# Substitutions at the interface of an acetyltransferase minibinder

The target is a RimJ/RimL family protein N-acetyltransferase from Hyphomicrobiales: MHLETDRLILRDWQDGDRDPFAEMGQDPEVMRFFPSLLSRRESDALIDKAMSKQAADGFCFVPVEEKATGRFLGFTGLSRPSYPKSLPFDPCVEIGWRFARSAWGKGYASEAAREWLRFGFATLGLDEVVAFTTRTNLKSQAVMQRIGMITRPEDDFPHPMLASDHPLVEHVLYRLQKSSWSAAEPTPTR

The starting binder has 84 residues: MDEEEVEAVMVSLYQHLPFAGEPKDIIEFLAIVAADRGLTKEEFLRVYAKVLERLGFPEDEVRRWVEEARRFAAENSEEYFAER

Here is the predicted structure of the unmutated complex.
């Protein structure tokens, strides 16, 4: 995987990413929508599983590197969810992101997500991309709105993998159709 | 952490696994979760069974996956569970 934006490189996982990803998993602000922080072994296992899914599907969540510094900023990407309990809108391809706290407030999530939408619609030929998050994750919802995704209250759902009394169980669903994305794209100059 | 707290963590982490397929595919990950939070092998197996039950798997499937998890834990005791 190698995708580029003005400021970012979206690329395959490397061994050097394990330390900064584990630091993210220990940051309570980054992890506030997780029930606990992640150990180093859990963090490494998540990378290994993401690499395996990328090998199987041809895409998954991958590192974001800052061009100017070479720093690992977090991860973004497309993924086919494969939970033991189906999502109400399966099958789907989701878009997602998580950034180190030092990378927040710089428009990086939107910048990377727009390139992933282009890749998903133009290269992979997807008809729809979805995103979902907890009702209270307003920052991620703002990114979803900025990249042109639409939500409807009737599409709200309880996450099937969370207990009904879990404080994060209620999720919102955002969608973007290829036809809507194509209609909004600027016409290239010839 | 006690079993109830680890159970809640395991259920919640399912939503963040991009590859959370069949129960067998996540046995190693959940063993890491349990061991790193201080559970014994037997505590891990009880919590794993409860997680599968909460997710709605049939009882015969729960027994099958717990037996696979038991074999995994026995084969990998030193790597994940430092004390017996």
């Amino acid at each position: 995987m190698h995708l580029e934006t003005d400021r970012l490189i979206l690329r395959d996982w490397q061994d050097g990413d394990r330390d900064p990803f584990a630091e993210m998993g220990q940051d309570p602000e980054v992890m506030r929508f997780f029930p606990s922080l992640l150990s180093r072994r859990e963090s490494d296992a998540l990378i290994d599983k993401a690499m395996s899914k990328q090998a199987a599907d041809g895409f998954c969540f991958v590192p974001v590197e800052e061009k100017a510094t070479g720093r690992f900023l977090g991860f973004t990407g497309l993924s086919r969810p494969s939970y033991p309990k189906s999502l109400p809108f399966d099958p789907c391809v989701e878009i997602g992101w998580r950034f180190a706290r030092s990378a927040w407030g710089k428009g990086y999530a939107s910048e990377a997500a727009r390139e992933w939408l282009r890749f998903g619609f133009a290269t992979l030929g997807l008809d729809e991309v979805v995103a979902f998050t907890t009702r209270t994750n307003l920052k991620s919802q703002a990114v979803m709105q900025r990249i042109g995704m639409i939500t409807r209250p009737e599409d709200d759902f309880p996450h099937p993998m969370l207990a009904s009394d879990h404080p994060l169980v209620e999720h919102v669903l955002y969608r973007l159709q290829k036809s809507s994305w194509s209609a909004a794209e600027p016409t290239p100059t010839r | 952490m006690d079993e109830e707290e680890v159970e809640a963590v395991m259920v919640s982490l399912y939503q963040h696994l991009p590859f959370a397929g069949e129960p067998k595919d996540i046995i190693e990950f959940l063993a890491i979760v349990a061991a790193d939070r201080g559970l014994t092998k037997e505590e891990f197996l009880r919590v794993y069974a409860k997680v599968l039950e909460r997710l709605g798997f049939p009882e015969d499937e729960v027994r099958r996956w717990v037996e696979e998890a038991r074999r995994f834990a026995a084969e990998n005791s030193e790597e994940y569970f430092a004390e017996r």

Binder helix 1 lies along a largely hydrophobic surface that includes target Phe34, Pro35, Leu46, Phe61 and Met161. The following loop meets the backbone of target Ser82, while helix 2 faces target Arg41, Glu42 and Lys49.

All structures and binding effects here are computed and would need confirming by experiment. Each variant is compared with the reference, the best design so far. Residues belong to the binder unless marked as the target's.

## Helix 1 and the flanking contacts

Problem. Pro18 rests against target Cys60 and Phe61, and Ala35 grazes target Arg41. What follows from Pro18 to Leu with Ala35 to Glu?

Solution. Predicted binding is weaker. No reliable pose emerges, so contacts cannot explain the loss.

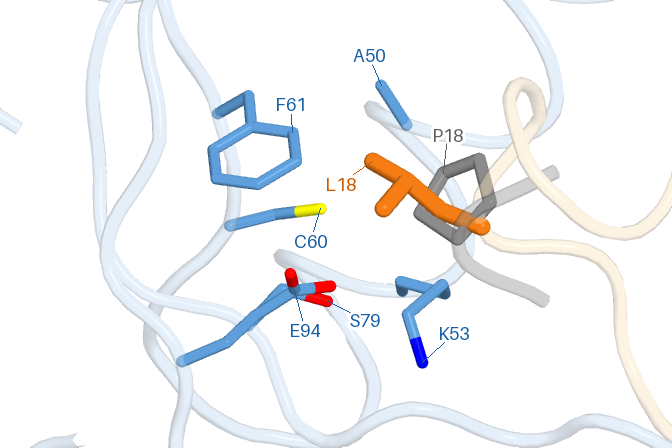
Pro18 to Leu near target Cys60 and Phe61, with the old side chain gray, the new one orange and target residues blue. These views use one predicted model apiece and draw its polar contacts as dashes; only those that persist from model to model count as bonds in the text.

Problem. Ile32 contacts target Arg41 and Glu42, and Phe57 contacts target Pro84. How does Ile32 to Met with Phe57 to Trp fare?

Solution. The pair is predicted to impair binding greatly. The binder's placement becomes uncertain, and either substitution could be responsible.

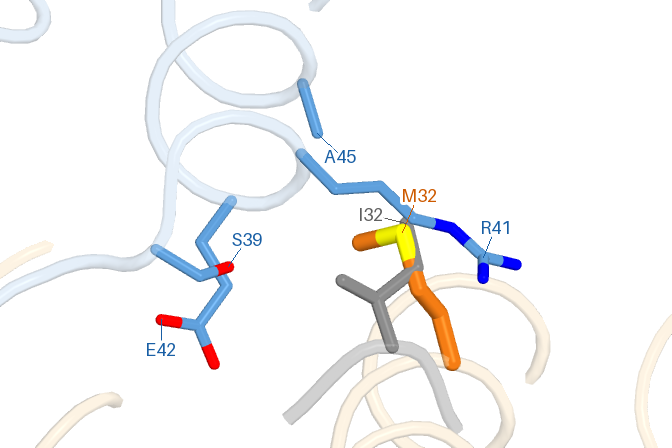
Ile32 to Met beside target Arg41 and Glu42.

Problem. Gly56, in the loop after helix 3, has no lasting target contact. What does Gly56 to Gln do?

Solution. It is predicted to improve binding and enters the reference. Gln56 only brushes target Lys85, but Val9 gains contact with target Ser36, Pro18 reaches target Glu94, and His16 hydrogen-bonds to the backbone of target Phe33. The benefit may be indirect, perhaps through a less flexible loop.

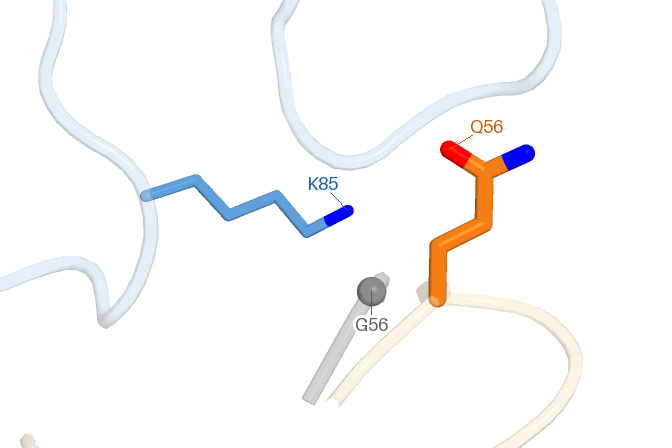
Gly56 to Gln beside target Lys85.

Problem. Ser12 touches target Pro35, and Phe19 lies among target Lys49, Ala50, Lys53 and Phe61. What of Ser12 to Asn with Phe19 to Leu?

Solution. Predicted binding is much weaker. Asn12 still touches target Pro35, Leu19 trades target Phe61 for Cys60, and the contacts just gained by Val9, His16 and Pro18 disappear. Lost aromatic packing may contribute.

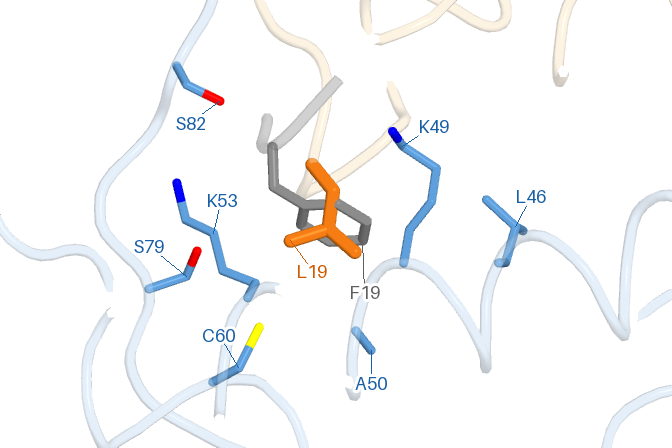
Phe19 to Leu among target Lys49, Ala50, Lys53 and Cys60.

Problem. Tyr14 contacts target Pro84 and Met161. Leu55 also meets that methionine, and its backbone hydrogen-bonds to target Lys85. How does Tyr14 to Glu with Leu55 to Gln compare?

Solution. This variant is predicted to diminish binding sharply and has no dependable pose. Polar side chains plausibly suit this hydrophobic patch poorly.

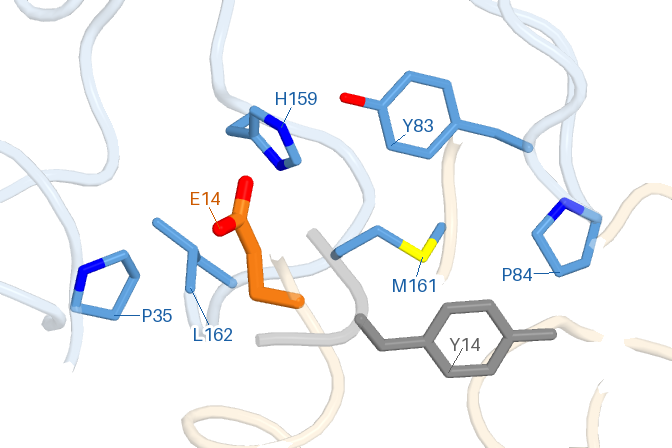
Tyr14 to Glu near target Pro84 and Met161.

Problem. Val33, in helix 2, leans on target Glu42. What does Val33 to Leu do?

Solution. It is predicted to impair binding. Leu33 keeps that contact, but the binder shifts, with Tyr14 leaving target Pro84 and meeting target His159. The extra bulk may displace the helices.

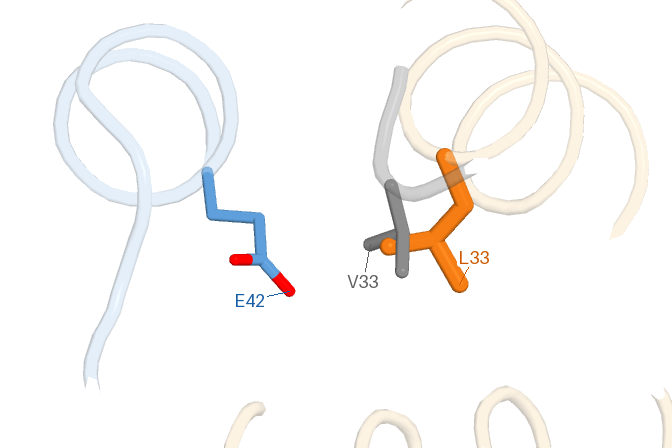
Val33 to Leu beside target Glu42.

## The tip of helix 1 and the target's Ser82 loop

Problem. Ser12 touches target Pro35. Pro18 now contacts target Pro81, Tyr83 and Glu94, and pairs backbones with target Ser82. What follows from Ser12 to Gly with Pro18 to His?

Solution. Predicted binding is stronger, and both substitutions are carried forward. Gly12 only skims target Pro35. His18 keeps the backbone pairing, reaches target Phe132 and hydrogen-bonds to target Glu94, while Ala20 also pairs with target Ser82. A donor facing the glutamate may help, though its effect is not isolated.

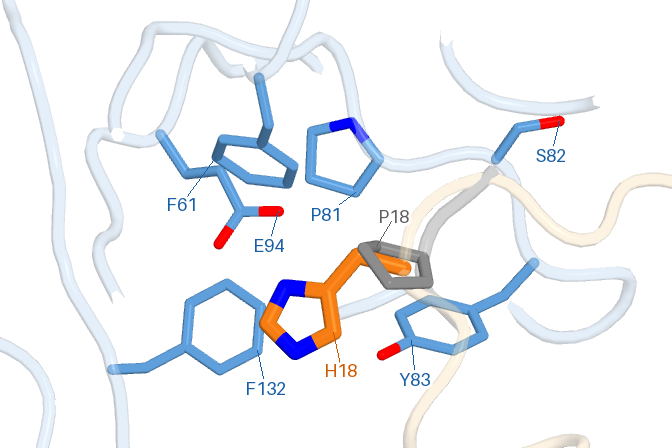
Pro18 to His among target Ser82, Tyr83, Glu94 and Phe132.

Problem. His16 lies against target Phe34 and Pro35, and Phe19 against target Lys49, Ala50, Lys53, Cys60 and Phe61. What of His16 to Pro with Phe19 to Tyr?

Solution. Predicted binding is far weaker, with no trustworthy pose. Proline could disturb the helix, or the added hydroxyl could be costly to bury; this variant cannot distinguish them.

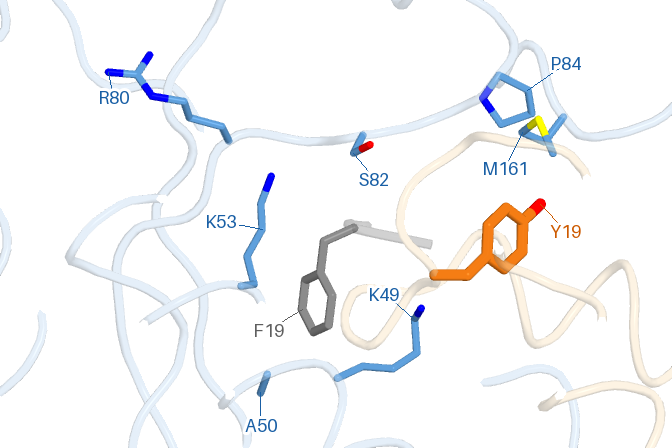
Phe19 to Tyr, laid onto the earlier pose, near target Lys49, Ala50 and Lys53.

Problem. Leu17 contacts target Leu46, while His18 engages target Ser82, Tyr83, Glu94 and Phe132. How does Leu17 to Tyr with His18 to Pro fare?

Solution. Together they are predicted to diminish binding. Tyr17 adds contact with target Lys49, but Pro18 retains only the backbone pairing with target Ser82. Losing histidine's side-chain contacts may outweigh the gain.

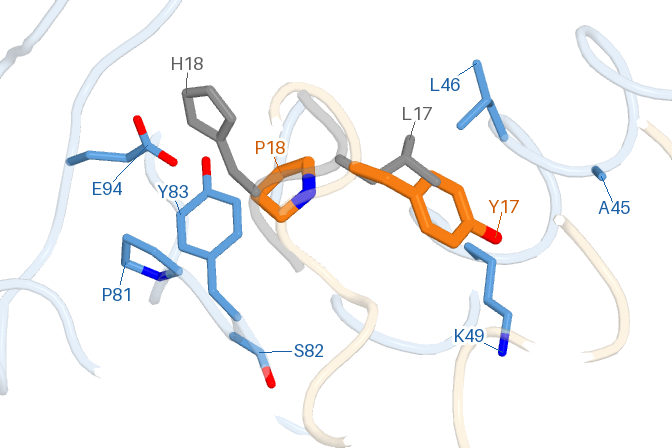
His18 to Pro and Leu17 to Tyr near target Leu46, Lys49, Ser82 and Glu94.

Problem. His18 has those same partners, and Ala20, in the following loop, pairs backbones with target Ser82. What does His18 to Pro with Ala20 to Gly do?

Solution. Predicted binding is much weaker. Pro18 meets only target Phe61, which Phe19 leaves, and Gly20 merely grazes target Ser82 and Tyr83. Both substituted positions lose their backbone pairing, a likely cost.

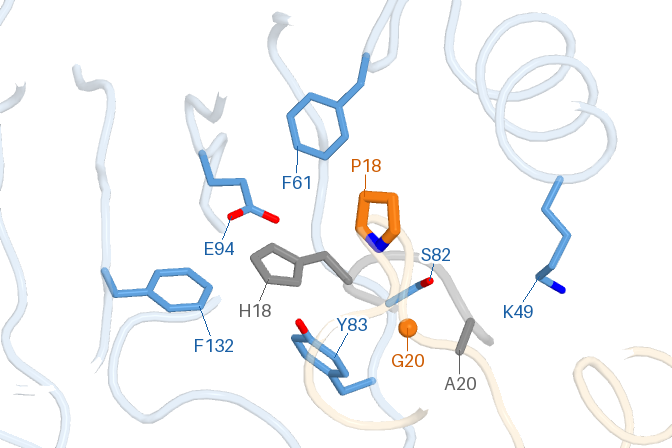
His18 to Pro and Ala20 to Gly near target Phe61, Ser82 and Tyr83.

Problem. With Ala20 paired to target Ser82, what does Ala20 to Gly do alone?

Solution. It is predicted to impair binding severely. Gly20 just brushes target Lys49 and Ser82, the binder shifts, and Gln15 loses its hydrogen bond to target Tyr83. Glycine's flexibility probably undermines the pairing, and could suffice to explain the preceding result.

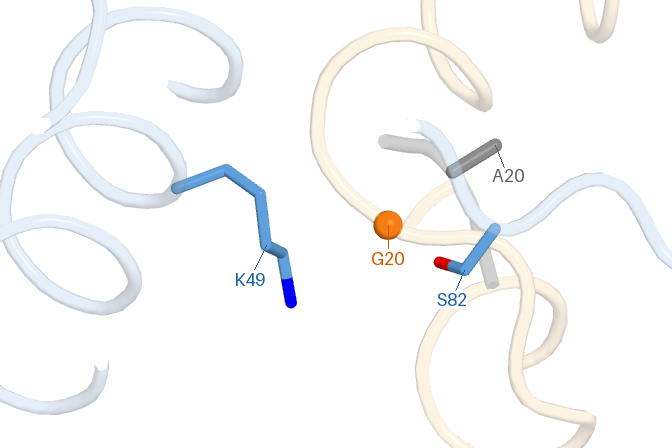
Ala20 to Gly beside target Lys49 and Ser82.

## The face of helix 1 and its neighboring helices

Problem. Val11 lightly touches target Met161 and Leu162, and His16 contacts target Phe34 and Pro35. What follows from Val11 to Ala with His16 to Pro?

Solution. The pair is predicted to boost binding greatly, and this variant becomes the reference. The binder settles differently, with Ala11 on target Pro35 and Pro16 on target Leu46. Met10 and Leu13 reach target Met161, which Tyr14 leaves for target Phe34. This arrangement may fit the hydrophobic surface better, but neither substitution earns sole credit. Pro16 fared poorly alongside Val11 and Tyr19, so context evidently matters.

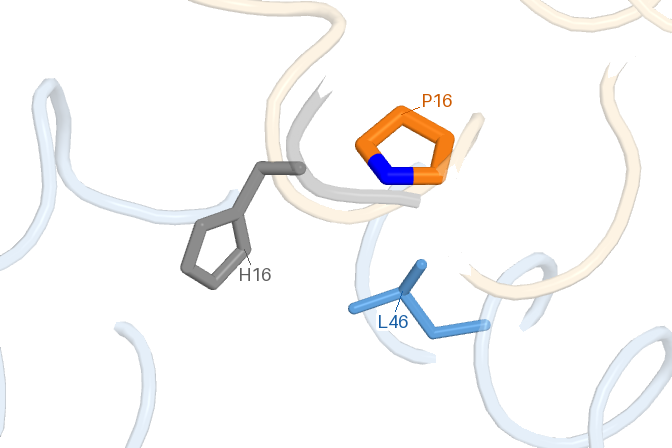
His16 to Pro beside target Leu46, with the old binder laid onto the new pose.

Problem. Leu17 now contacts target Tyr83, Pro84 and Met161, pairing backbones with the tyrosine. Asp36 hydrogen-bonds to target Ser39, near the like charge of target Glu42. What of Leu17 to Val with Asp36 to Trp?

Solution. Predicted binding is far weaker, and the pose is unresolved. Valine may be too short or tryptophan too bulky.

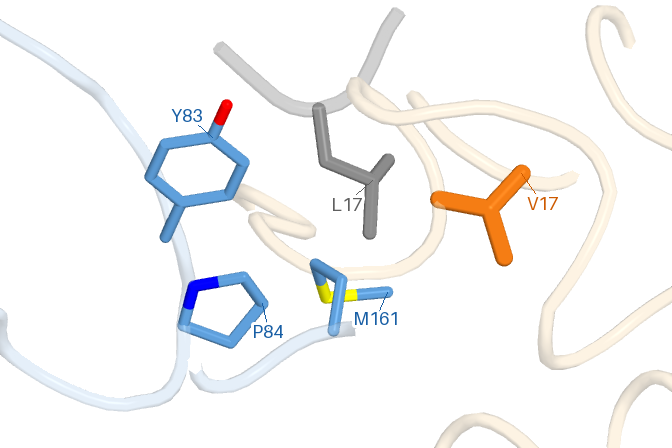
Leu17 to Val, laid onto the earlier pose, near target Tyr83, Pro84 and Met161.

Problem. Glu3 makes no consistent target contact, and Ala11 sits against target Pro35. How does Glu3 to Asp with Ala11 to Ile compare?

Solution. It is predicted to diminish binding greatly. Ile11 keeps its neighbor, but Leu17 loses target Tyr83 and His18 loses target Phe61. Crowding at position 11 seems likely, although Asp3 may contribute.

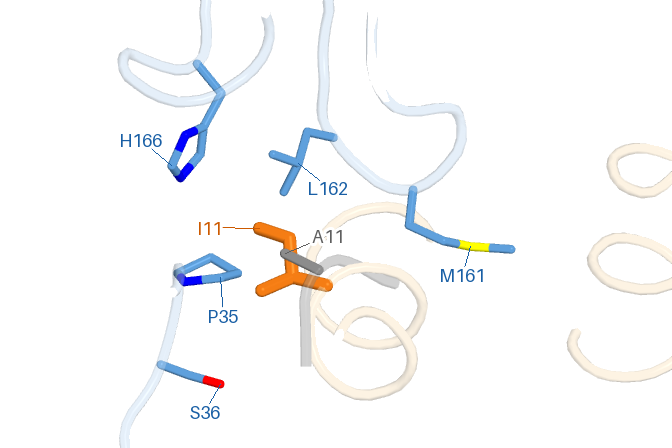
Ala11 to Ile near target Pro35 and Ser36.

Problem. Pro16 rests on target Leu46. What does Pro16 to Leu do?

Solution. Predicted binding is much weaker. Leu16 still meets target Leu46 and Gly21 pairs with target Ser82, but Leu13 leaves target Met161 and His18 loses a hydrogen bond to that serine. Proline's value here probably lies in shaping the backbone.

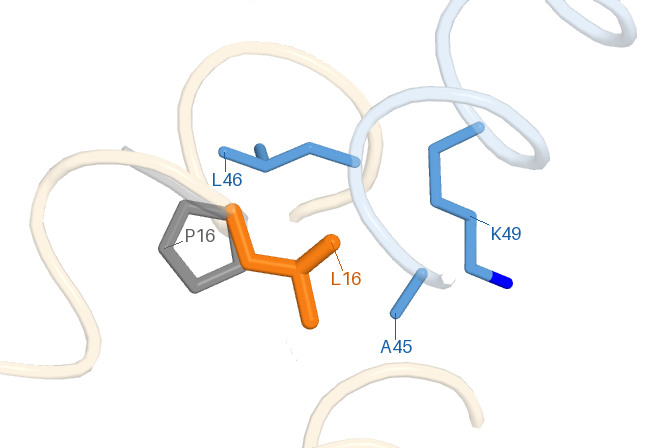
Pro16 to Leu beside target Ala45, Leu46 and Lys49.

Problem. Leu13 contacts target Met161, and Leu55, in helix 3, contacts target Pro84, Lys85 and Met161. What follows from Leu13 to Ile with Leu55 to Trp?

Solution. The variant is predicted to impair binding severely. Ile13 only grazes target Pro35, Ser36 and Leu38. Trp55 keeps target Met161 and makes a backbone hydrogen bond to target Lys85, while Tyr14 and Leu17 lose their bonds to target Tyr83. Either new shape could unsettle helix 1.

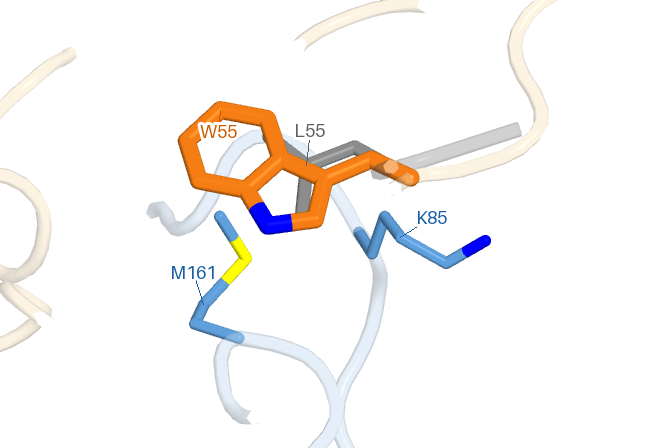
Leu55 to Trp near target Lys85 and Met161, with the old binder laid onto the new pose.

Problem. Ala20 now touches target Lys49, and Asp36 bonds to target Ser39 near target Glu42. How does Ala20 to Leu with Asp36 to Met fare?

Solution. Predicted binding is weaker. Leu20 keeps its contact, and Met36 lies against both neighbors without the repulsion or the hydrogen bond. His18 and Phe19 gain contacts, but Tyr14 and Leu17 again lose their bonds to target Tyr83, which may matter more.

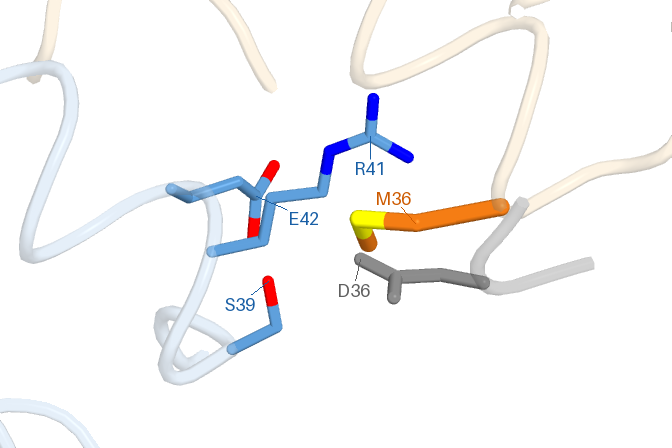
Asp36 to Met beside target Ser39, Arg41 and Glu42.

Problem. Leu17 engages target Tyr83, Pro84 and Met161, and His18 engages target Phe61, Ser79, Pro81, Ser82 and Tyr83. What of Leu17 to Trp with His18 to Asp?

Solution. These substitutions are predicted to diminish binding sharply. Trp17 instead meets target Phe21, Leu46, Phe61 and Phe75, while Asp18 hydrogen-bonds to target Ser82 and Tyr83. Gln15, Pro16 and Phe19 lose contacts, suggesting that the new interactions come at the expense of the existing fit.

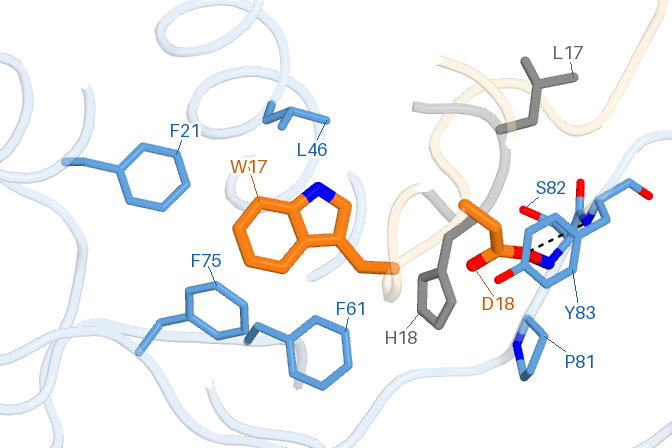
His18 to Asp and Leu17 to Trp near target Phe21, Phe61, Phe75 and Ser82.

## The whole interface

The best design combines Val11 to Ala, Ser12 to Gly, His16 to Pro, Pro18 to His and Gly56 to Gln: MDEEEVEAVMAGLYQPLHFAGEPKDIIEFLAIVAADRGLTKEEFLRVYAKVLERLQFPEDEVRRWVEEARRFAAENSEEYFAER

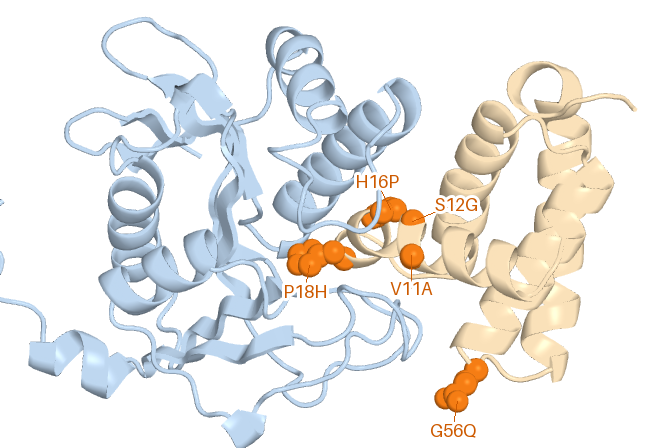
The final complex, with the target pale blue, the binder pale orange and substituted side chains as orange spheres.

The predictions favor an interface carried by helix 1, with Leu17 and His18 pairing backbones with target Tyr83 and Ser82. They favor a small residue at 11, proline at 16 and aromatic rings at 14 and 19, against target Phe34 and Phe61 respectively. Hydrophobic Met10, Leu13, Leu17 and Leu55 surround target Met161, acidic Asp25 and Glu28 complement target Lys49, and glutamine is preferred to glycine at 56.

Single substitutions argue against glycine at 20 and leucine at 16 or 33. Paired ones caution, less conclusively, against polar replacements at 14 and 55, extra bulk at 11 and 17, and replacing Phe19. Predicted binding tends to weaken when backbone bonds to the target's Ser82 loop are lost, even as new contacts appear.